Q: The target is an HTH DNA binding domain protein from Laroyevirus: MPHPSDRRGFTPAQQEVIAVIKAGTQPGTPFTGTAKSIERAIGVGITLKQVENALRGLEAAACITKTWNPDRYVWNFTLSGEAAK

The starting binder is a nanobody, numbered sequentially along its chain: QVQLVESGGALVQPGGSLRLSCAASGFISNIYSARWYRQAPGKEREWVAGINGVGGETKYEDSVKGRFTISRDDARNTVYLQMNSLKPEDTAVYYCAKYVLLRDGILYDYWGQGTQVTVSS

The two are predicted to dock like this:
């Protein structure tokens, strides 16, 4: 797993996932989506499985947290540490 | 409201070139992936080319590699398909589609109405 404080330690798939979550995050409004919606925002060059693995790895490294959104029945994703920079 | 409008389809001789455009109205987000599909009469719609929404990486269906190039101009909210060395089997209606991340944080799938490309003597 890449070190949370070193962007160079993120895999290419993790870097693209971080970029989508950053772009979809507004002050006070976390990115709301799924692995599928992230995969679609990236488009070519990545598979759904790679997005799922990247999210799993980022969560295990404490670089992302997910919280359940009961109103929309989806996850909110919040970047942490070096991934948030 | 986002609308996609394709243009540039025409009748062209084999070996010729065309550039298709896919312009978005009302679009304000910089994060989107885009792709082109085509559908020939009596056939299923098939994916032709795509461009990555993050790093700009492109991919192509095998029969168009080396002849077609997808690109984007974010200042004009436009995606292009440059089509060179056209063949009769490239005859189809070409559709542009974009996955666009809007300010509500939700990804939307927008499609154009299509533009006709005809390659014949």
């Amino acid at each position: 797993m890449p070190h949370p404080s070193d962007r160079r330690g993120f895999t290419p798939a993790q870097q693209e996932v971080i970029a989508v979550i950053k772009a979809g995050t507004q002050p006070g409004t976390p990115f709301t989506g799924t692995a599928k919606s992230i995969e679609r925002a990236i488009g070519v060059g990545i598979t759904l499985k790679q997005v799922e693995n990247a999210l799993r790895g980022l969560e295990a490294a404490a670089c992302i947290t997910k919280t359940w959104n009961p109103d929309r029945y989806v996850w909110n994703f919040t970047l942490s540490g070096e991934a948030a920079k | 409201q986002v609308q996609l409008v394709e243009s540039g389809g025409a009748l062209v001789q084999p070996g010729g070139s065309l550039r298709l455009s896919c312009a978005a109205s009302g679009f304000i987000s910089n994060i989107y992936s885009a792709r082109w599909y085509r559908q020939a009469p009596g056939k299923e719609r098939e994916w032709v080319a795509g461009i990555n929404g993050v790093g700009g990486e492109t991919k192509y269906e095998d029969s168009v590699k080396g002849r077609f190039t997808i690109s984007r101009d974010d200042a004009r909210n436009t995606v292009y398909l440059q089509m060179n060395s056209l063949k009769p089997e490239d005859t189809a209606v070409y559709y542009c589609a974009k996955y666009v991340l809007l300010r509500d944080g939700i990804l939307y799938d927008y499609w154009g109405q299509g533009t006709q490309v005809t390659v014949s003597s």

A: Every structure and binding effect described here comes from computational prediction, not laboratory measurement.

Q: Do R to H at position 103 and L to Q at position 107 weaken the binder?

A: Yes, predicted binding is far weaker, with no reliable pose. In CDR3, binder R103 originally grazes target Q26, while L107 rests against target S37, R40 and A41. Polar glutamine may suit that patch poorly.

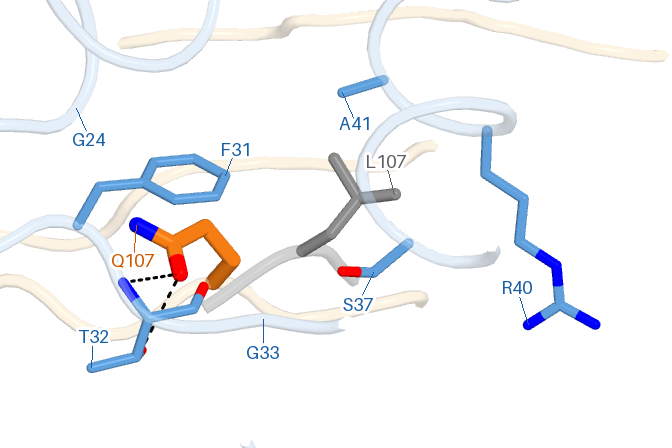
L to Q at position 107, with the old side chain gray, the new one orange, and target residues including S37, R40 and A41 blue. These views use one predicted model apiece and draw its polar contacts as dashes; the description keeps to bonds found in a majority of the models.

Q: Is I to V at position 31 with V to K at position 54 better, worse or a tie?

A: Much worse, as modelled. In the baseline, binder I31 in CDR1 meets target A23, and V54 in CDR2 meets target E16 and A19. Lysine could in principle pair with that glutamate, but no dependable complex emerges.

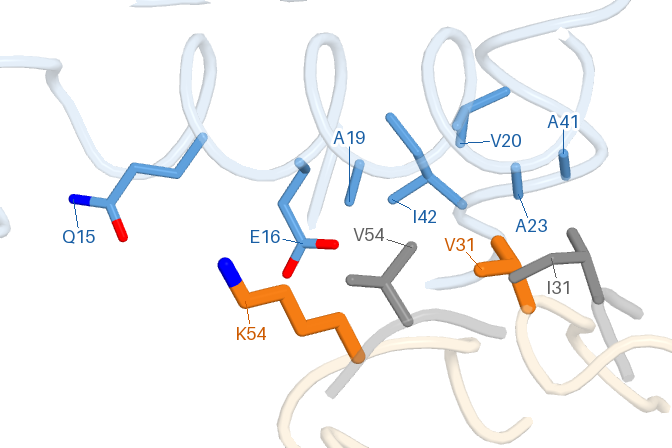
I to V at position 31 and V to K at position 54, near target E16, A19 and A23.

Q: Do E to G at position 57 and L to F at position 107 reduce affinity?

A: Yes, computed affinity decreases, and the placement becomes uncertain. Binder E57 only brushes target V44 and G45, so disturbing leucine's fit against target S37, R40 and A41 is a plausible cause, though not an isolated one.

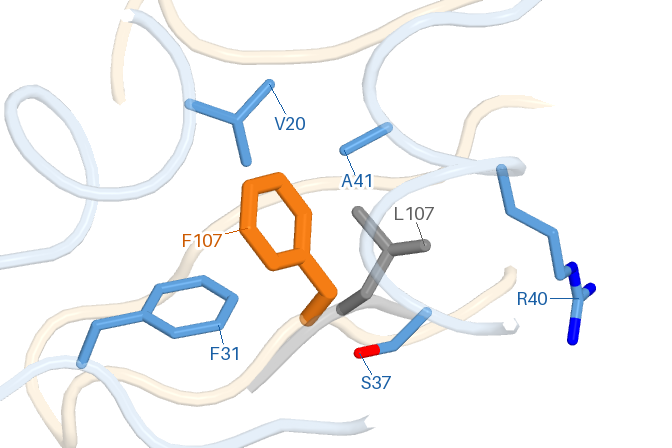
L to F at position 107, beside target S37, R40 and A41.

Q: Is V to Q at position 54 with G to E at position 105 an improvement or a regression?

A: A large predicted regression, without a trustworthy pose. Binder G105 lies just beside target G24, F31 and T32, where glutamate may lack room. Glutamine may also fail to reproduce valine's packing on target E16 and A19.

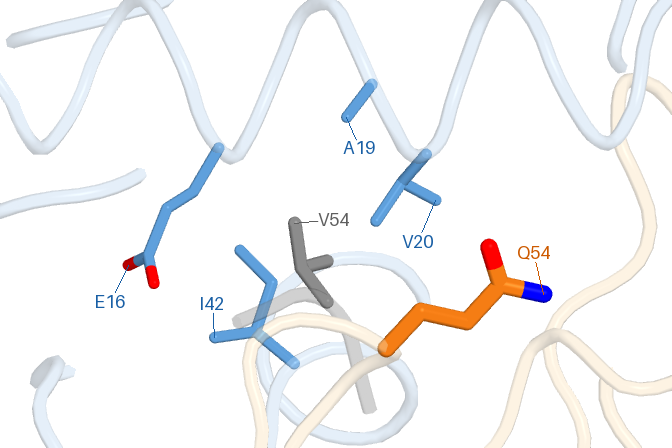
V to Q at position 54, overlaid on the baseline pose near target E16 and A19.

Q: After G to P at position 50 and L to Y at position 107, how well does it bind?

A: Probably far less well, as the prediction cannot settle on a pose. Binder G50 skims target V44, and proline could strain the backbone there. Tyrosine may be too bulky for leucine's place against target R40 and A41.

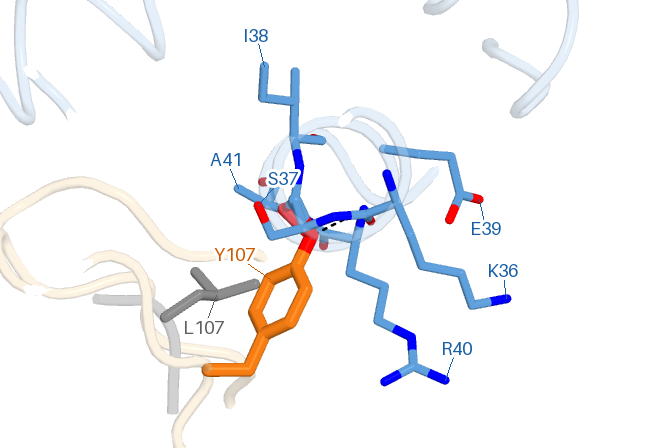
L to Y at position 107, near target S37, R40 and A41.

Q: Do S to N at position 33 and L to F at position 107 weaken binding?

A: Yes, it is expected to be much weaker, with no clear docking. Binder S33 hydrogen-bonds to the backbone of target R40, which the longer asparagine may not manage. The earlier phenylalanine candidate suffers less, but its partner mutation differs.

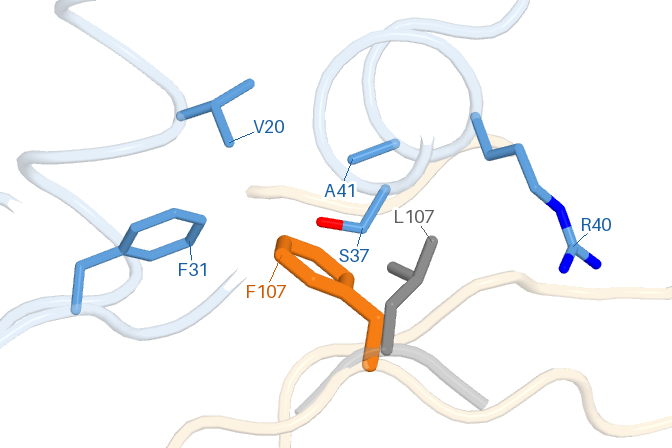
L to F at position 107, with target F31, R40 and A41.

Q: How would you tag G to Y at position 53 with L to I at position 101: better, worse or tie?

A: Far worse in the prediction, with the complex unresolved. Binder G53 shares a backbone hydrogen bond with target I42, a close approach that tyrosine could obstruct. Isoleucine's different branching may also disturb leucine's fit against target A23, G24 and F31.

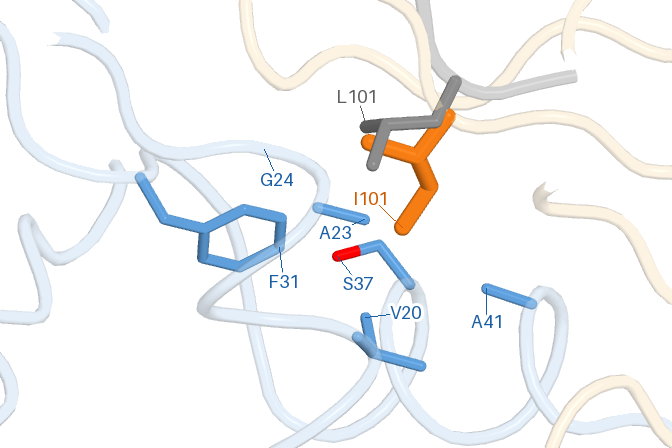
L to I at position 101, beside target A23, G24 and F31.

Q: Do S to Y at position 29 and L to G at position 102 reduce affinity?

A: No, predicted affinity increases, and this candidate becomes the baseline. Neither position, in CDR1 and CDR3 respectively, touches the target consistently before or after, so the contacts do not explain the gain.

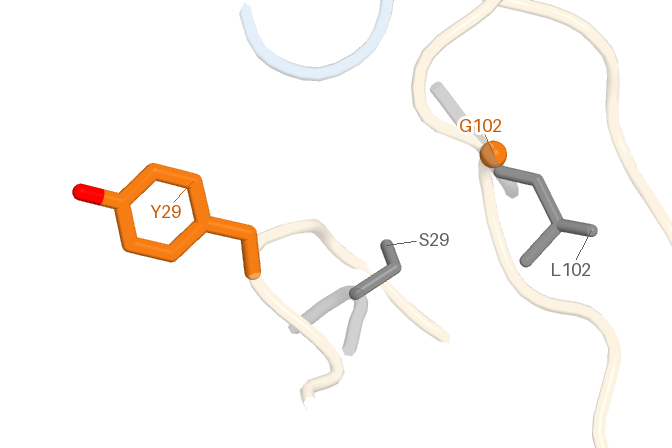
S to Y at position 29 and L to G at position 102, with no target residue close enough to draw.

Q: Is N to L at position 52 with V to W at position 54 an improvement or a regression?

A: A steep computed regression, with no credible pose. Binder N52 hydrogen-bonds to target E16 and the backbone of target V44, which leucine's side chain cannot do. Tryptophan may crowd valine's spot against target E16 and A19.

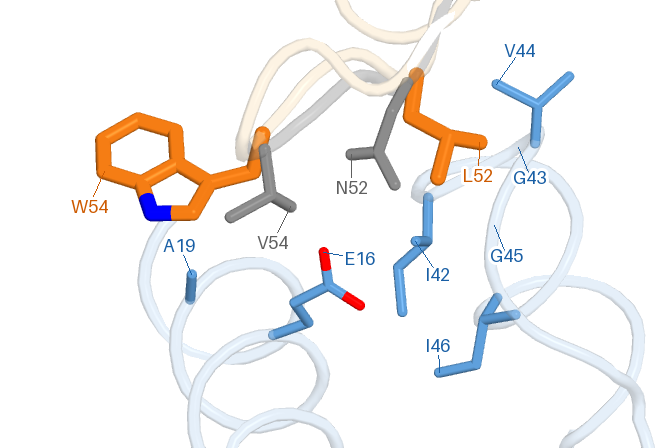
N to L at position 52 and V to W at position 54, overlaid on the baseline pose near target E16, A19 and V44.

Q: How does it bind after N to G at position 30 and R to E at position 103?

A: Probably much less well, and the modelled placement is unreliable. Binder N30 has no lasting target contact and R103 merely grazes target Q26, so the contacts leave this unexplained. Charge reversal or added loop flexibility might contribute.

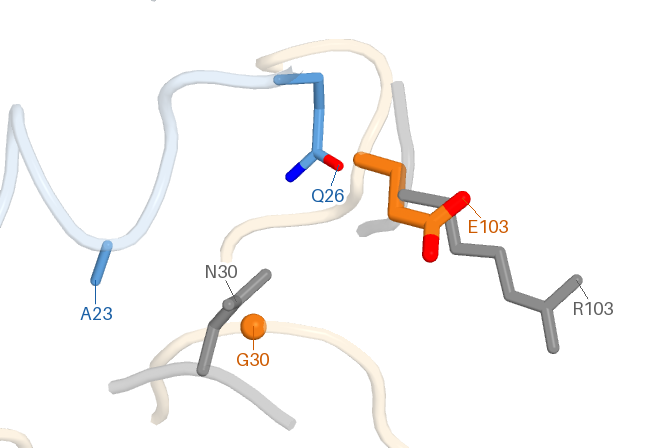
N to G at position 30 and R to E at position 103, near target A23 and Q26.

Q: Do Y to F at position 32 and G to T at position 55 make a weaker binder?

A: No, a stronger one is predicted, and both carry forward. Where tyrosine only brushes target A41, binder F32 nestles against target V20, A23 and A41, suggesting that this nonpolar patch prefers a ring without a hydroxyl. Binder T55 presses on target E16, which glycine hardly reaches.

Elsewhere, binder S33 gains a backbone hydrogen bond with target A41, D104 a salt bridge with target R72, and L101 contact with target Q26. Binder Y99 loses its hydrogen bond to target R40, while I31 and L107 stop packing against target A23 and S37, respectively.

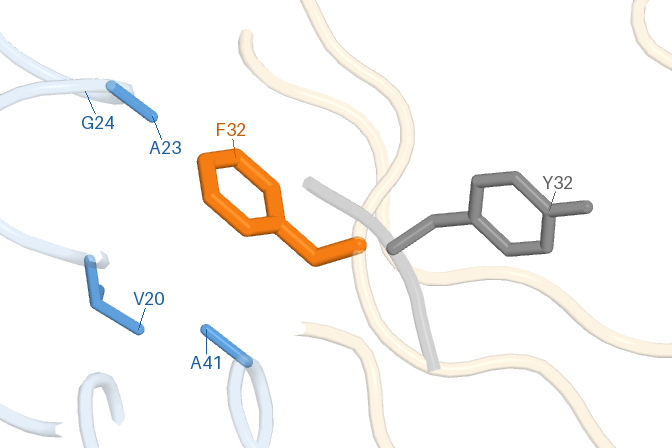
Y to F at position 32, beside target V20, A23 and A41.

Q: Better, worse or tie for V to A at position 54 with I to D at position 106?

A: Much worse by prediction, with no secure pose. Binder I106 lies against target T32 and R72. Aspartate could attract that arginine but gives up nonpolar surface, as does alanine where valine meets target E16 and A19.

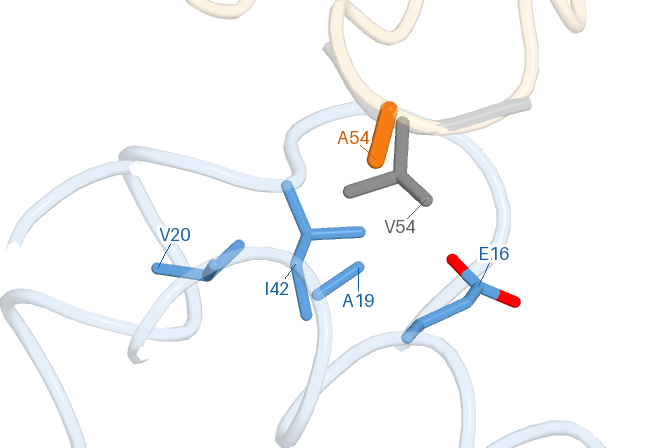
V to A at position 54, overlaid on the baseline pose by target E16 and A19.

Q: Do V to N at position 54 and L to R at position 107 lower affinity?

A: Yes, expected affinity drops sharply, and the docking is uncertain. Binder V54, against target E16 and A19, and binder L107, against target A41, both give way to polar residues. Arginine might also repel target R40.

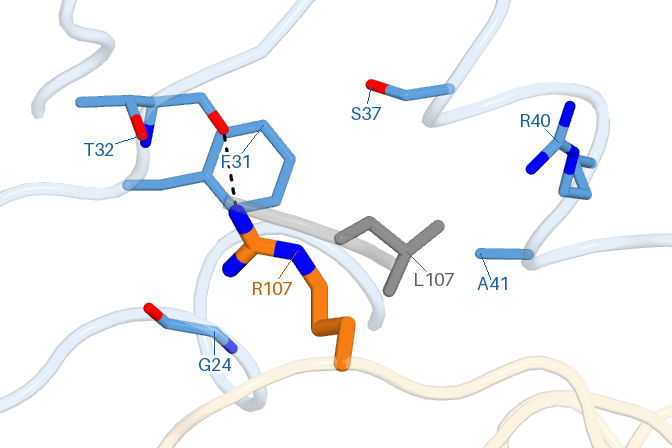
L to R at position 107, near target S37, R40 and A41.

Q: Is N to A at position 52 with L to Q at position 101 an improvement or a regression?

A: A large modelled regression. Binder A52 loses asparagine's hydrogen bonds to target E16 and V44, and scarcely reaches target I42. Binder Q101 keeps leucine's packing on target G24 and adds a hydrogen bond to its backbone, but loses target Q26.

Backbone bonds from binder S33 and G105 to target A41 and T32 also disappear. Binder V54 shifts from target E16 to V20, while binder E57 meets target V44 and nears the like-charged E16. The new bond apparently cannot offset these disruptions.

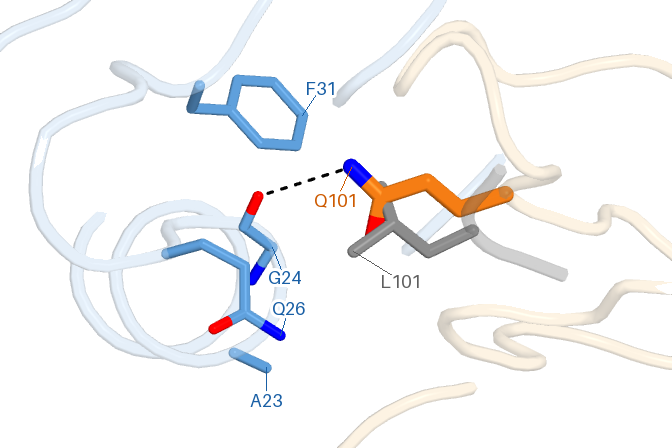
L to Q at position 101, beside target G24 and Q26.

Q: After G to Y at position 53 and I to L at position 106, how well does it bind?

A: Probably far less well, with no convincing predicted complex. Tyrosine again may obstruct glycine's backbone bond to target I42, though leucine could also fit target T32 and R72 less snugly than isoleucine.

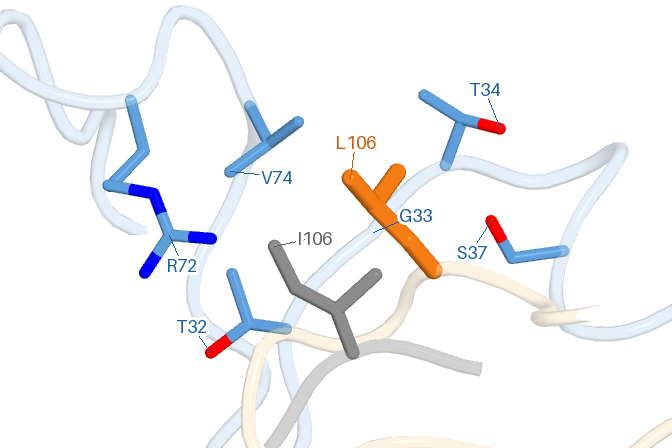
I to L at position 106, overlaid on the baseline pose near target T32 and R72.

Q: Do N to R at position 30 and E to L at position 57 weaken binding?

A: No, computed binding is stronger, making this the baseline. Binder N30 by now hydrogen-bonds to the backbone of target A23, which arginine only skims. Leucine, like glutamate, just brushes target V44 and G45. These contacts do not explain the gain, though removing negative charge in the vicinity of target E16 might help.

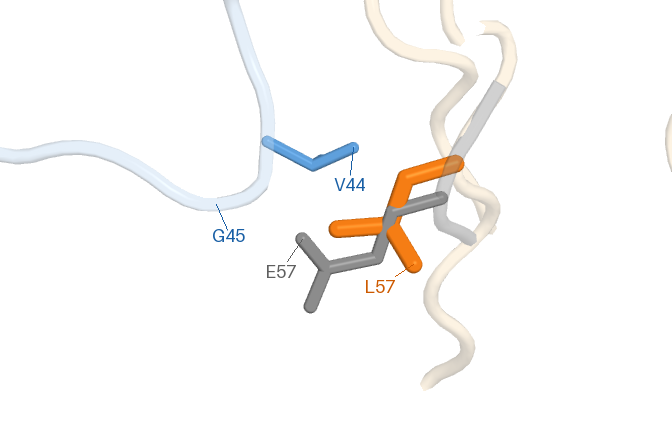
E to L at position 57, beside target V44 and G45.

Q: Is I to F at position 51 with K to V at position 59 better, worse or a tie?

A: Far worse, as predicted without a dependable pose. Binder K59 leans on target V44, which the shorter valine may not reach. Binder I51 hardly meets target I42 and V44, so phenylalanine might instead distort CDR2.

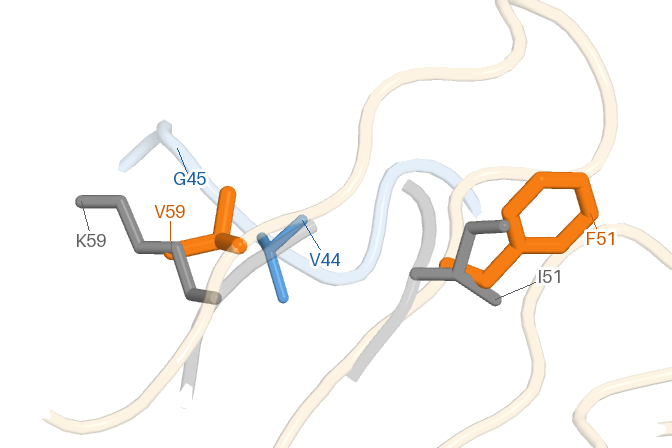
I to F at position 51 and K to V at position 59, near target V44 and G45.

Q: Do Y to E at position 29 and L to I at position 107 reduce affinity?

A: Yes, predicted affinity falls greatly. In this baseline, binder Y29 hydrogen-bonds to the backbone of target T25 and rests on Q26, and glutamate keeps neither contact. At binder position 107, isoleucine retains target A41 but trades R40 for F31 and S37.

Binder L101 gains contact with target A23, but binder G102 loses its hydrogen bond to target Q26, and I106 its packing on target T32. The loosened hold around target Q26 may matter.

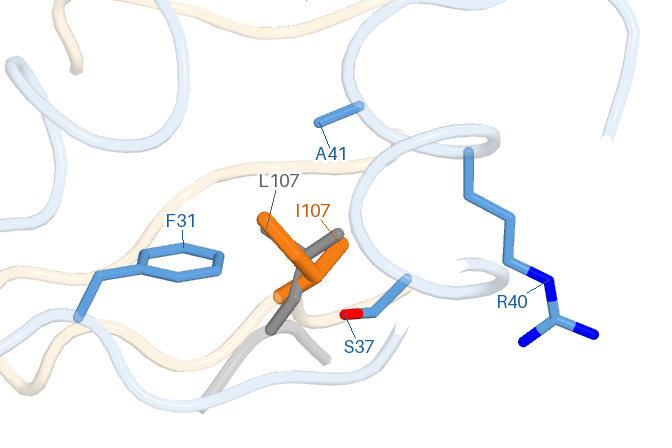
L to I at position 107, with target F31, S37, R40 and A41.

Q: Is I to S at position 51 with N to D at position 52 an improvement or a regression?

A: A large expected regression, with the placement unclear. Binder N52 hydrogen-bonds to target E16, whereas aspartate lacks the donor group and would likely repel it. Serine may also remove support that isoleucine gives CDR2.

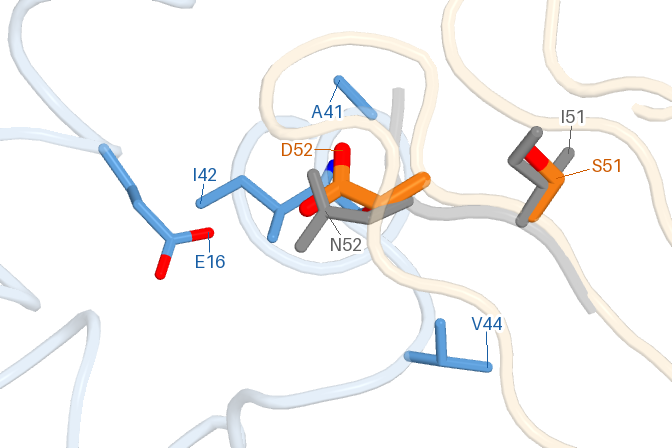
I to S at position 51 and N to D at position 52, overlaid on the baseline pose near target E16, I42 and V44.

Q: Which design is best overall?

A: The current baseline, which carries S to Y at position 29, N to R at position 30, Y to F at position 32, G to T at position 55, E to L at position 57 and L to G at position 102. It has a confidently modelled interface and is predicted to bind far better than the start: QVQLVESGGALVQPGGSLRLSCAASGFIYRIFSARWYRQAPGKEREWVAGINGVTGLTKYEDSVKGRFTISRDDARNTVYLQMNSLKPEDTAVYYCAKYVLGRDGILYDYWGQGTQVTVSS

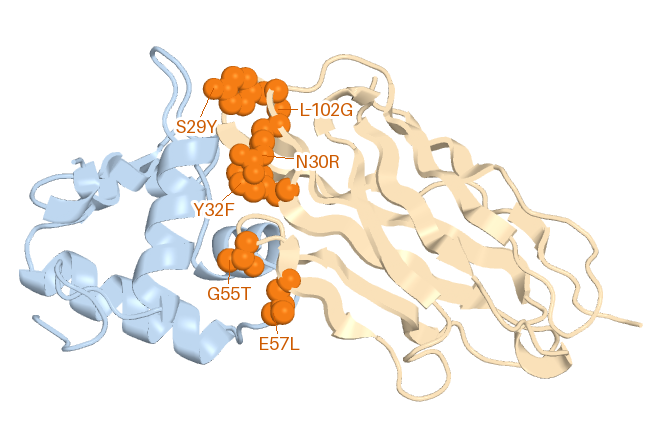
The final complex, with the target pale blue, the binder pale orange and side chains that differ from the start as orange spheres.

Q: What does this target want from a binder?

A: The predictions favor closely fitted nonpolar side chains: binder F32 on target V20, A23, G24 and A41; V54 on target E16 and A19; L101 on target G24 and F31; I106 on target T32 and R72; and L107 on target R40 and A41. Binder T55, K59 and Y99 add packing on target E16, V44 and R40, respectively.

They also favor a hydrogen-bonding amide at binder N52 for target E16 and V44, tyrosine at position 29 for target T25 and Q26, and acidic D104 opposite target R72. Small binder residues supply further hydrogen bonds: S33 to target R40 and A41, G53 to target I42, G102 to target Q26 and G105 to target T32.

Because the mutations come in pairs, individual effects remain inferences. Still, the predictions argue against replacing binder N52, adding bulk at G53, or changing the shape or polarity of V54 and L107, where every candidate with a substitution fares worse.